User: A cysteine in an active-site loop marks this site on a peptide-methionine (S)-S-oxide reductase from Neoptera. The binder is a 68-residue minibinder.

Target: MDNTVNHSVVHNNSTPFQTATFGMGCFWGADCLFGATTGVLRTKVGYAGGTKVNPKYRDLGDHTEVISIDFDPTIISYEQLLDLFWNNHEYGLTKKIKRQYMSLILTHSAEQREIANRSRQTEQGKRTPEVIITEIADAGVFYPAEDVVKVQSAKRGGRGLWVN

Starting binder: MSETEKSIRELDKIIESLETLIKELKKKVVKTGDEELAEIVIFLYSINNIVMFIRKKFEIKLEEERAQ

Folding the sequences together gives this model.
């Protein structure tokens, strides 16, 4: 039996973290939200969820603006991050939102996919007859935004001065 | 009341106004399917998250002031 396949990282000597990736509209707002959240270790803004290689701000192709969140699961759970996600963006107003601002959950494990699917089902129950358009997919390549260093390094102390 | 407390109260008014506007505009988007208005609502949510972040910074400042 391989005891290294479970999702728990409590057996490591270092501070373990997990990663969550969300598209929830403009990623600067998401950066502020999760950057102020206890248990979040770091955030990075970027593009993901599409197929174009090396997207840029003016040429995203089919990618979505996303926030990549490294978090300490002993302090904040993936379910708690999902609660923040659902409560802090628009995910059901219209079928034809630009993919750039799409509501999107990119999962990093089978466990995250199961949790995200259940979470969406619960949220859909609250919103009926409105249909939730949030997409759930496995995480692929994450492309940092061109100016990620300016946003992330300055924000580590919670300043938030570069938000649009 | 301190200047920091006054700032927090003003930020709370801004947040309340944003949430009210978002609620009203969401109804219009659902009714009309207006894609440009939907984008405006997306940006209003993002602005509200930024304002709440700013409010958090003032809360920390107030805690520091009270701790002396």
């Amino acid at each position: 039996m391989d005891n290294t396949v479970n999702h728990s990282v409590v057996h490591n000597n270092s501070t373990p973290f997990q990663t969550a990736t969300f598209g929830m509209g403009c990623f600067w707002g998401a950066d502020c939200l999760f950057g102020a959240t206890t248990g979040v270790l770091r955030t990075k803004v970027g593009y993901a969820g599409g197929t174009k290689v090396n997207p840029k701000y003016r040429d995203l192709g089919d990618h979505t603006e996303v926030i990549s969140i490294d978090f300490d699961p002993t302090i904040i759970s993936y379910e708690q991050l999902l609660d923040l996600f659902w409560n802090n963006h628009e995910y059901g107003l219209t079928k034809k939102i630009k993919r750039q601002y799409m509501s999107l959950i990119l999962t990093h494990s089978a466990e995250q996919r199961e949790i995200a699917n259940r979470s969406r089902q619960t949220e859909q129950g609250k919103r009926t007859p409105e249909v939730i358009i949030t997409e759930i997919a496995d995480a692929g390549v994450f492309y940092p935004a061109e100016d990620v260093v300016k946003v992330q390094s300055a924000k580590r102390g919670g300043r938030g001065l570069w938000v649009n | 009341m301190s200047e920091t407390e006054k700032s927090i109260r003003e930020l709370d008014k801004i947040i309340e106004s944003l949430e009210t506007l978002i609620k009203e505009l969401k109804k219009k988007v659902v009714k009309t399917g207006d894609e440009e208005l939907a984008e405006i609502v997306i940006f209003l949510y993002s602005i509200n998250n930024i304002v709440m972040f700013i409010r958090k910074k003032f809360e920390i400042k107030l805690e520091e002031e009270r701790a002396q």

How does it sit?

Reply: All structures and binding effects here are computed, not measured. The binder's second helix runs past target Cys26, Gly29 and the Asn88–Glu90 loop, while its first helix reaches Glu90 and Thr94. The best design so far serves as the parent sequence.

User: The first candidate combines V29F, I50Y and K57Q. Binder Val29 rests on target Thr94, Ile50 on Gly29 and Cys32, and Lys57 grazes Arg159. Is it expected to keep, gain or lose binding?

Reply: Likely to lose binding. No reliable pose emerges. The rings may be too bulky, but no single swap can be blamed.

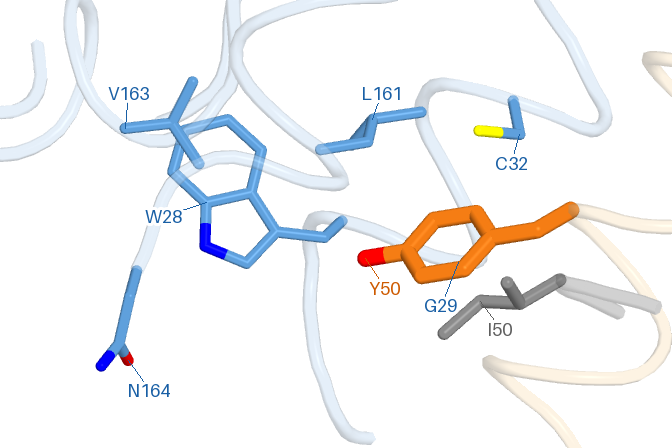
I50Y near target Gly29 and Cys32, with the old side chain gray, the new one orange and target residues blue. Each close-up shows one of several predicted models, with close polar atoms joined by dashes; the text counts only contacts that most of the models share.

User: Binder Ser46 hydrogen-bonds to the backbone of target Gly29. What is predicted for S46Q?

Reply: Decline. The binder cannot be placed confidently, perhaps because glutamine is too long for a spot so near the target's backbone.

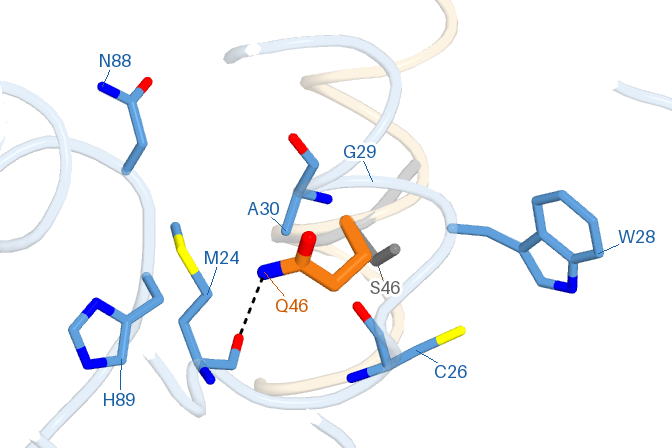
S46Q beside target Cys26 and Gly29.

User: Binder Glu39 pairs with target Lys98 and touches Tyr101, Ile42 meets Gly25, Ile97 and Tyr101, and Lys56 hydrogen-bonds to Ala36's backbone. Do E39R, I42V and K56L diminish predicted binding?

Reply: Yes, and the pose becomes uncertain. Arginine might repel target Lys98, though the swaps are not separated.

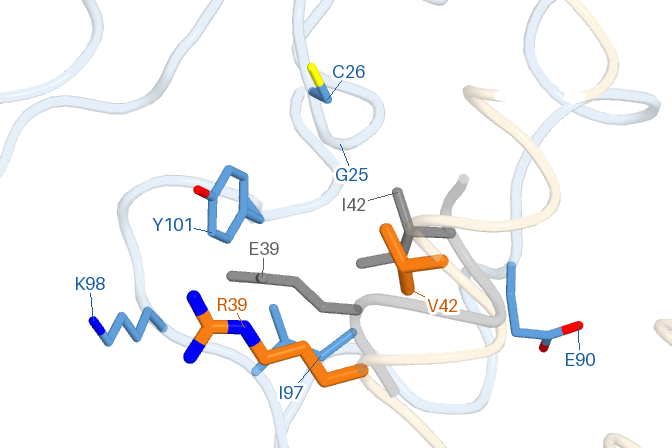
I42V and E39R near target Ile97, Lys98 and Tyr101.

User: Binder Lys26 forms a salt bridge with target Glu90. Is the binder predicted to be worse after K26R?

Reply: No, it is expected to bind better, so K26R is carried forward. Arginine bridges target Glu90 and Glu130 and lies against Leu93. Its broad charged group probably spans the acids well enough to offset nearby target Arg127.

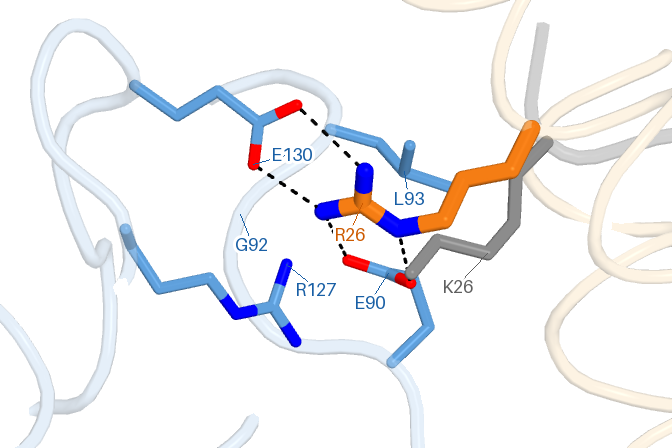
K26R among target Glu90, Leu93, Arg127 and Glu130.

User: Binder Val41 contacts target Glu90 and Leu93, Phe43 covers Cys26 and Tyr101, and Tyr45 lines Asn88, His89 and Glu90. Do V41E, F43I and Y45F hurt or help?

Reply: They hurt predicted binding. Glu41 brings like charge to target Glu90, Ile43 only brushes Tyr101, and Phe45 loses Glu90. Repulsion and thinner packing plausibly outweigh new contacts with target Cys26 and Trp28.

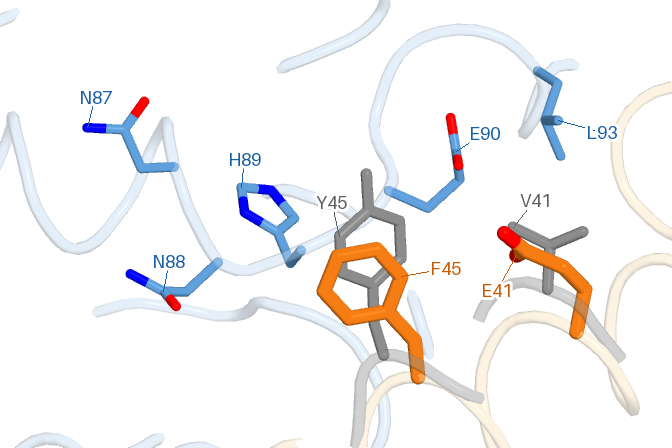
Y45F and V41E beside target Asn88, His89 and Glu90.

User: In the parent sequence, Glu39 still meets target Lys98 and Tyr101, and Ile42 touches Ile97. Do E39L and I42V leave binding unchanged?

Reply: No, predicted binding goes up, and both are kept. Leu39 gives up the salt bridge to lie on target Ile97 and Tyr101, while Val42 touches Glu90. Nonpolar packing may suit this patch better, though the credit is shared.

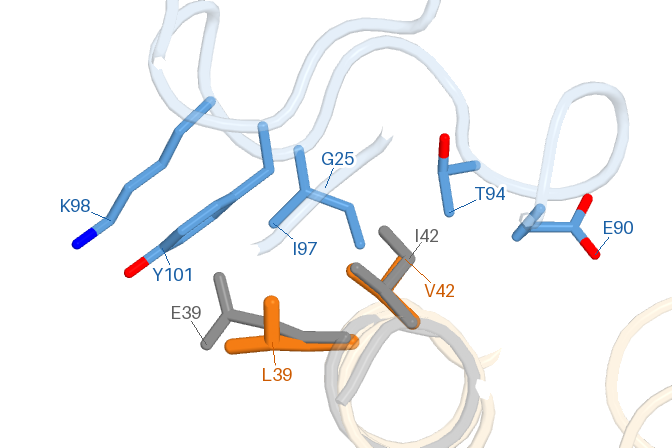
I42V and E39L near target Glu90, Ile97 and Tyr101.

User: Binder Val30 grazes target Leu93, Tyr45 lines the Asn88–Glu90 loop, and Ser46 now just brushes Cys26 and Gly29. With V30K, Y45F and S46A, should binding hold, rise or fall?

Reply: It is predicted to rise, and all three join the parent sequence. Lys30 pairs with target Glu130, Phe45 keeps the loop contacts, Ala46 settles on Cys26, and binder Phe53 gains Gly35. The tyrosine and serine hydroxyls appear dispensable.

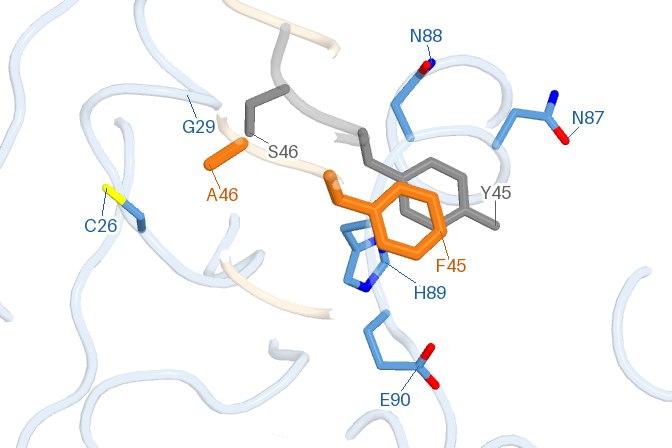
Y45F and S46A near target Cys26, Asn88, His89 and Glu90.

User: Binder Phe45 covers that loop, and Glu63 pairs with target Arg159. What is the forecast for F45V with E63P?

Reply: Decline, and a steep one. No dependable pose remains. Valine probably covers too little of the loop, and proline may disrupt the binder's helix.

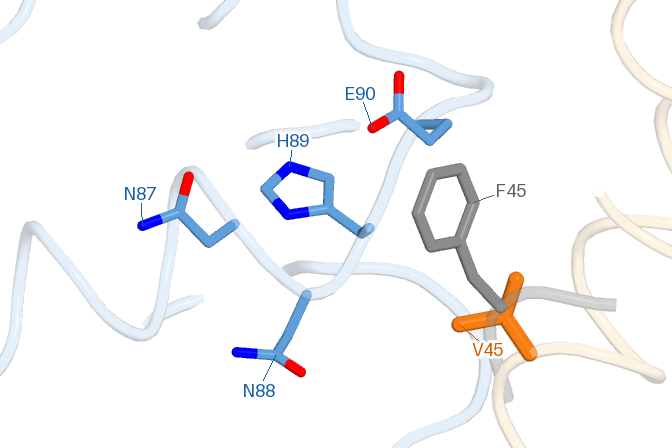
F45V beside target Asn88, His89 and Glu90.

User: Binder Leu39 touches target Ile97 and Tyr101, Phe53 lies on Cys32, Gly35, Ala36 and Trp162, and Glu63 pairs with Arg159. Is modelled binding diminished by L39W, F53I and E63T?

Reply: Yes, greatly, with no trustworthy placement. Tryptophan may crowd its patch, or isoleucine may fail to replace a flat ring against the target helix.

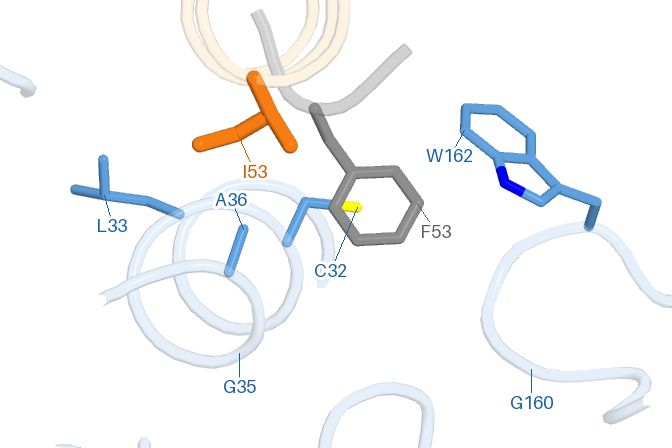
F53I near target Cys32, Gly35, Ala36 and Trp162.

User: Binder Phe45 sits on the target's Asn88–Glu90 loop, Ala46 on Cys26, and Lys57 on Leu161. Do F45W, A46E and K57L make a worse binder?

Reply: Yes, far worse by prediction. Trp45 adds target Asn87 and Glu46 still touches Cys26, but Leu57 makes no lasting contact and binder Phe53 leaves Gly35. A charge in the tight space at 46 may be costly, consistent with glutamine's result there.

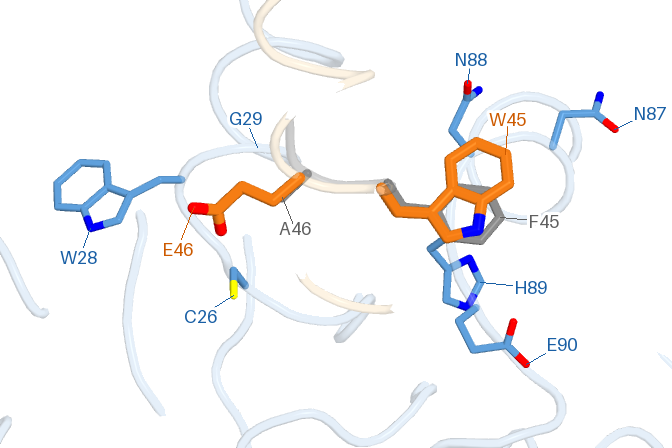
F45W and A46E near target Cys26, Asn87 and Asn88.

User: Binder Arg26 bridges target Glu90 and Glu130. Does R26K hurt or help?

Reply: It hurts predicted binding badly. Lysine keeps target Glu90 and touches Leu93, but misses Glu130 and sits near Arg127. Binder Lys30 also loses its packing on Glu130. Positive charge alone seems insufficient here.

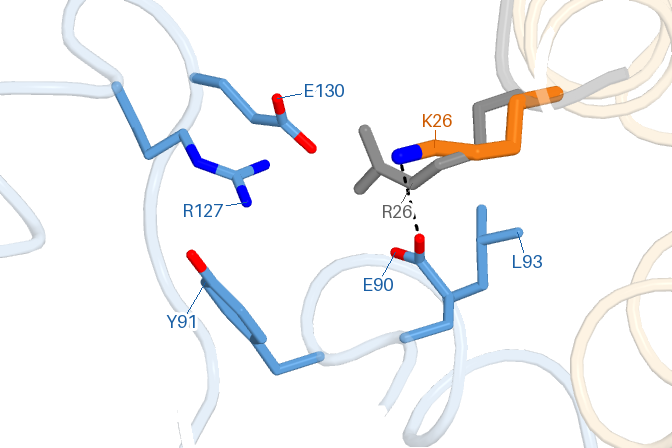
R26K among target Glu90, Arg127 and Glu130.

User: Binder Asn49 touches target Gly29 and Leu33 and hydrogen-bonds to Asn88's backbone. Does N49Q leave binding unchanged?

Reply: No, predicted binding drops sharply. Glutamine keeps those contacts and adds a hydrogen bond to target Ala30's backbone. Yet binder Leu39 loses Ile97, Val42 shifts from Glu90 to Gly25, and Phe53 loses Gly35. The extra length may displace the helix, though similar shifts need not be harmful, so the contacts leave this uncertain.

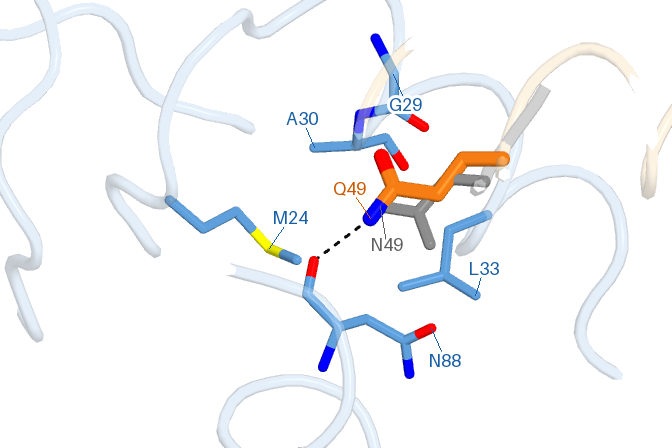
N49Q near target Gly29, Ala30, Leu33 and Asn88.

User: Binder Lys30 pairs with target Glu130, and Glu64 with Arg156. Is binding expected to be kept, gained or lost with K30A and E64K?

Reply: Likely to be kept, and the parent sequence stays. Neither new residue holds a target contact, and the second helix's packing shifts much as with N49Q. These salt bridges seem optional, perhaps because binder Arg26 still serves the acidic patch.

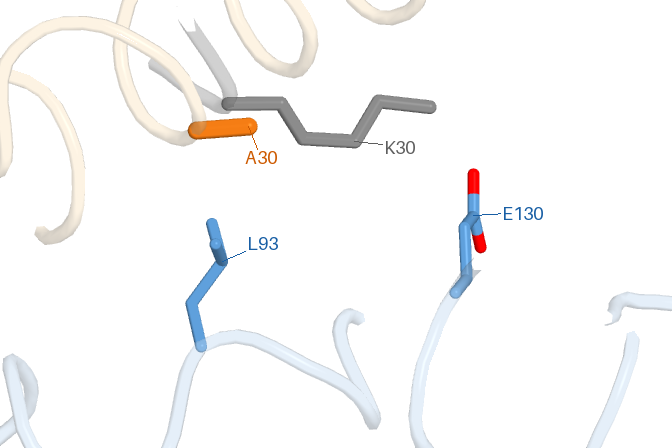
K30A near target Leu93 and Glu130.

User: Binder Phe45 lies along target Asn88, His89 and Glu90, and Glu63 bridges Arg159. Which word fits the prediction for F45N with E63H?

Reply: Decline, a large one, leaving no credible pose. As with valine, losing the ring at 45 is a plausible cause, but position 63 changes too.

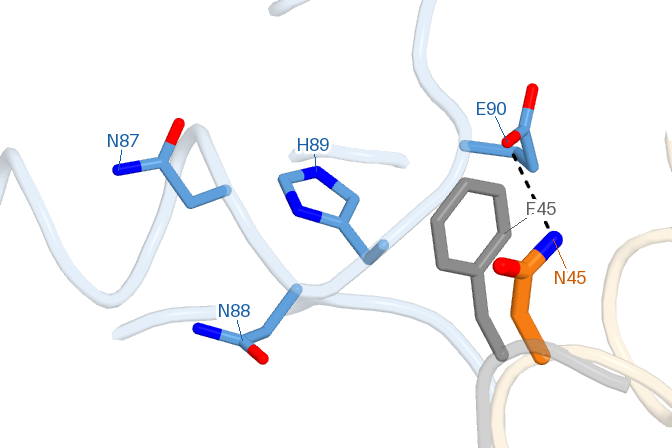
F45N beside target Asn88, His89 and Glu90.

User: Does E63Y alone, replacing that partner of target Arg159, diminish binding?

Reply: No, predicted binding is about the same, so the parent sequence stands. Tyrosine finds no stable partner, and binder Phe53 slips off target Gly35 and Trp162. The bridge looks expendable, which points toward the accompanying swaps, or proline's effect on the helix, in the earlier losses.

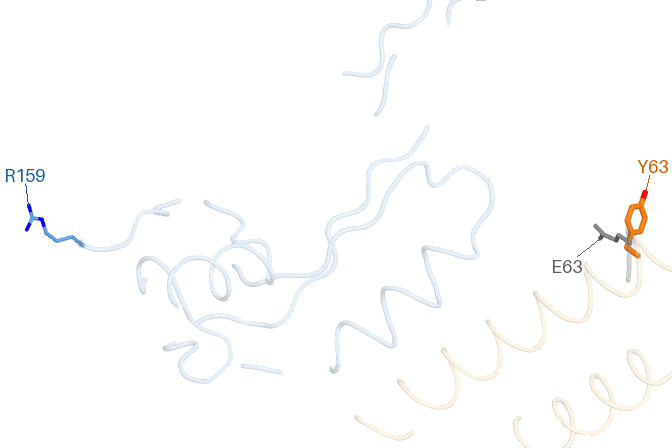
E63Y near target Arg159.

User: Binder Ser7 and Asn48 have no regular target contact, and Met52 grazes Leu33 and Asn88. Is the binder worse after S7N, N48S and M52L?

Reply: No, it is predicted to bind better, and all three are kept. Asn7 and Ser48 stay clear of the target, Leu52 grazes the same residues, and binder Val42 gains Gly25. The contacts do not really explain the gain.

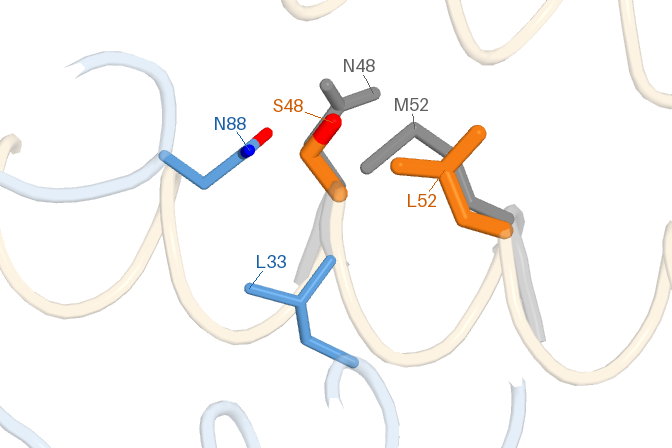
M52L and N48S near target Leu33 and Asn88.

User: Which design is best overall?

Reply: That last candidate, with a confidently modelled interface and far better predicted binding than the start. It carries S7N, K26R, V30K, E39L, I42V, Y45F, S46A, N48S and M52L.

Final binder: MSETEKNIRELDKIIESLETLIKELRKKVKKTGDEELALIVVFLFAISNIVLFIRKKFEIKLEEERAQ

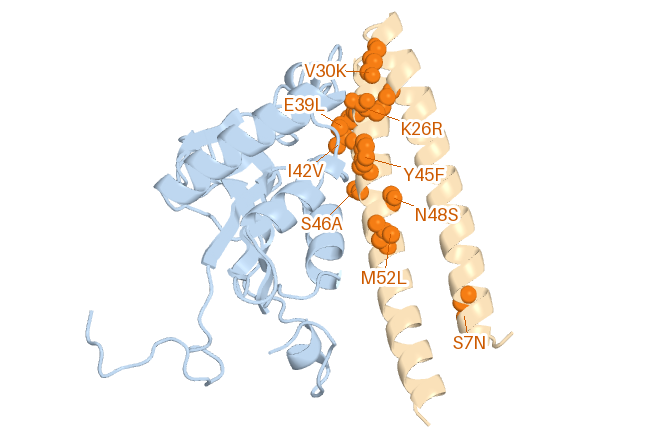
The final complex, with the target pale blue, the binder pale orange and side chains that differ from the start as orange spheres.

User: What does this target want from a binder?

Reply: The predictions most clearly favor arginine at binder position 26, spanning target Glu90 and Glu130, and asparagine at 49, bonded to Asn88's backbone. They also favor a small residue at 46, against target Cys26.

Evidence from combined swaps suggests nonpolar packing around these: Leu39, Val42 and Phe43 by target Tyr101, Val41 by Glu90, Phe45 on the Asn88–Glu90 loop, and Ile50 and Phe53 by Cys32. Salt bridges from binder positions 30, 63 and 64 appear optional.

The predictions argue against lysine at 26 and longer side chains at 46 or 49. Less certainly, they discourage an acid at 41, proline in the second helix, and losing the rings at 43, 45 or 53.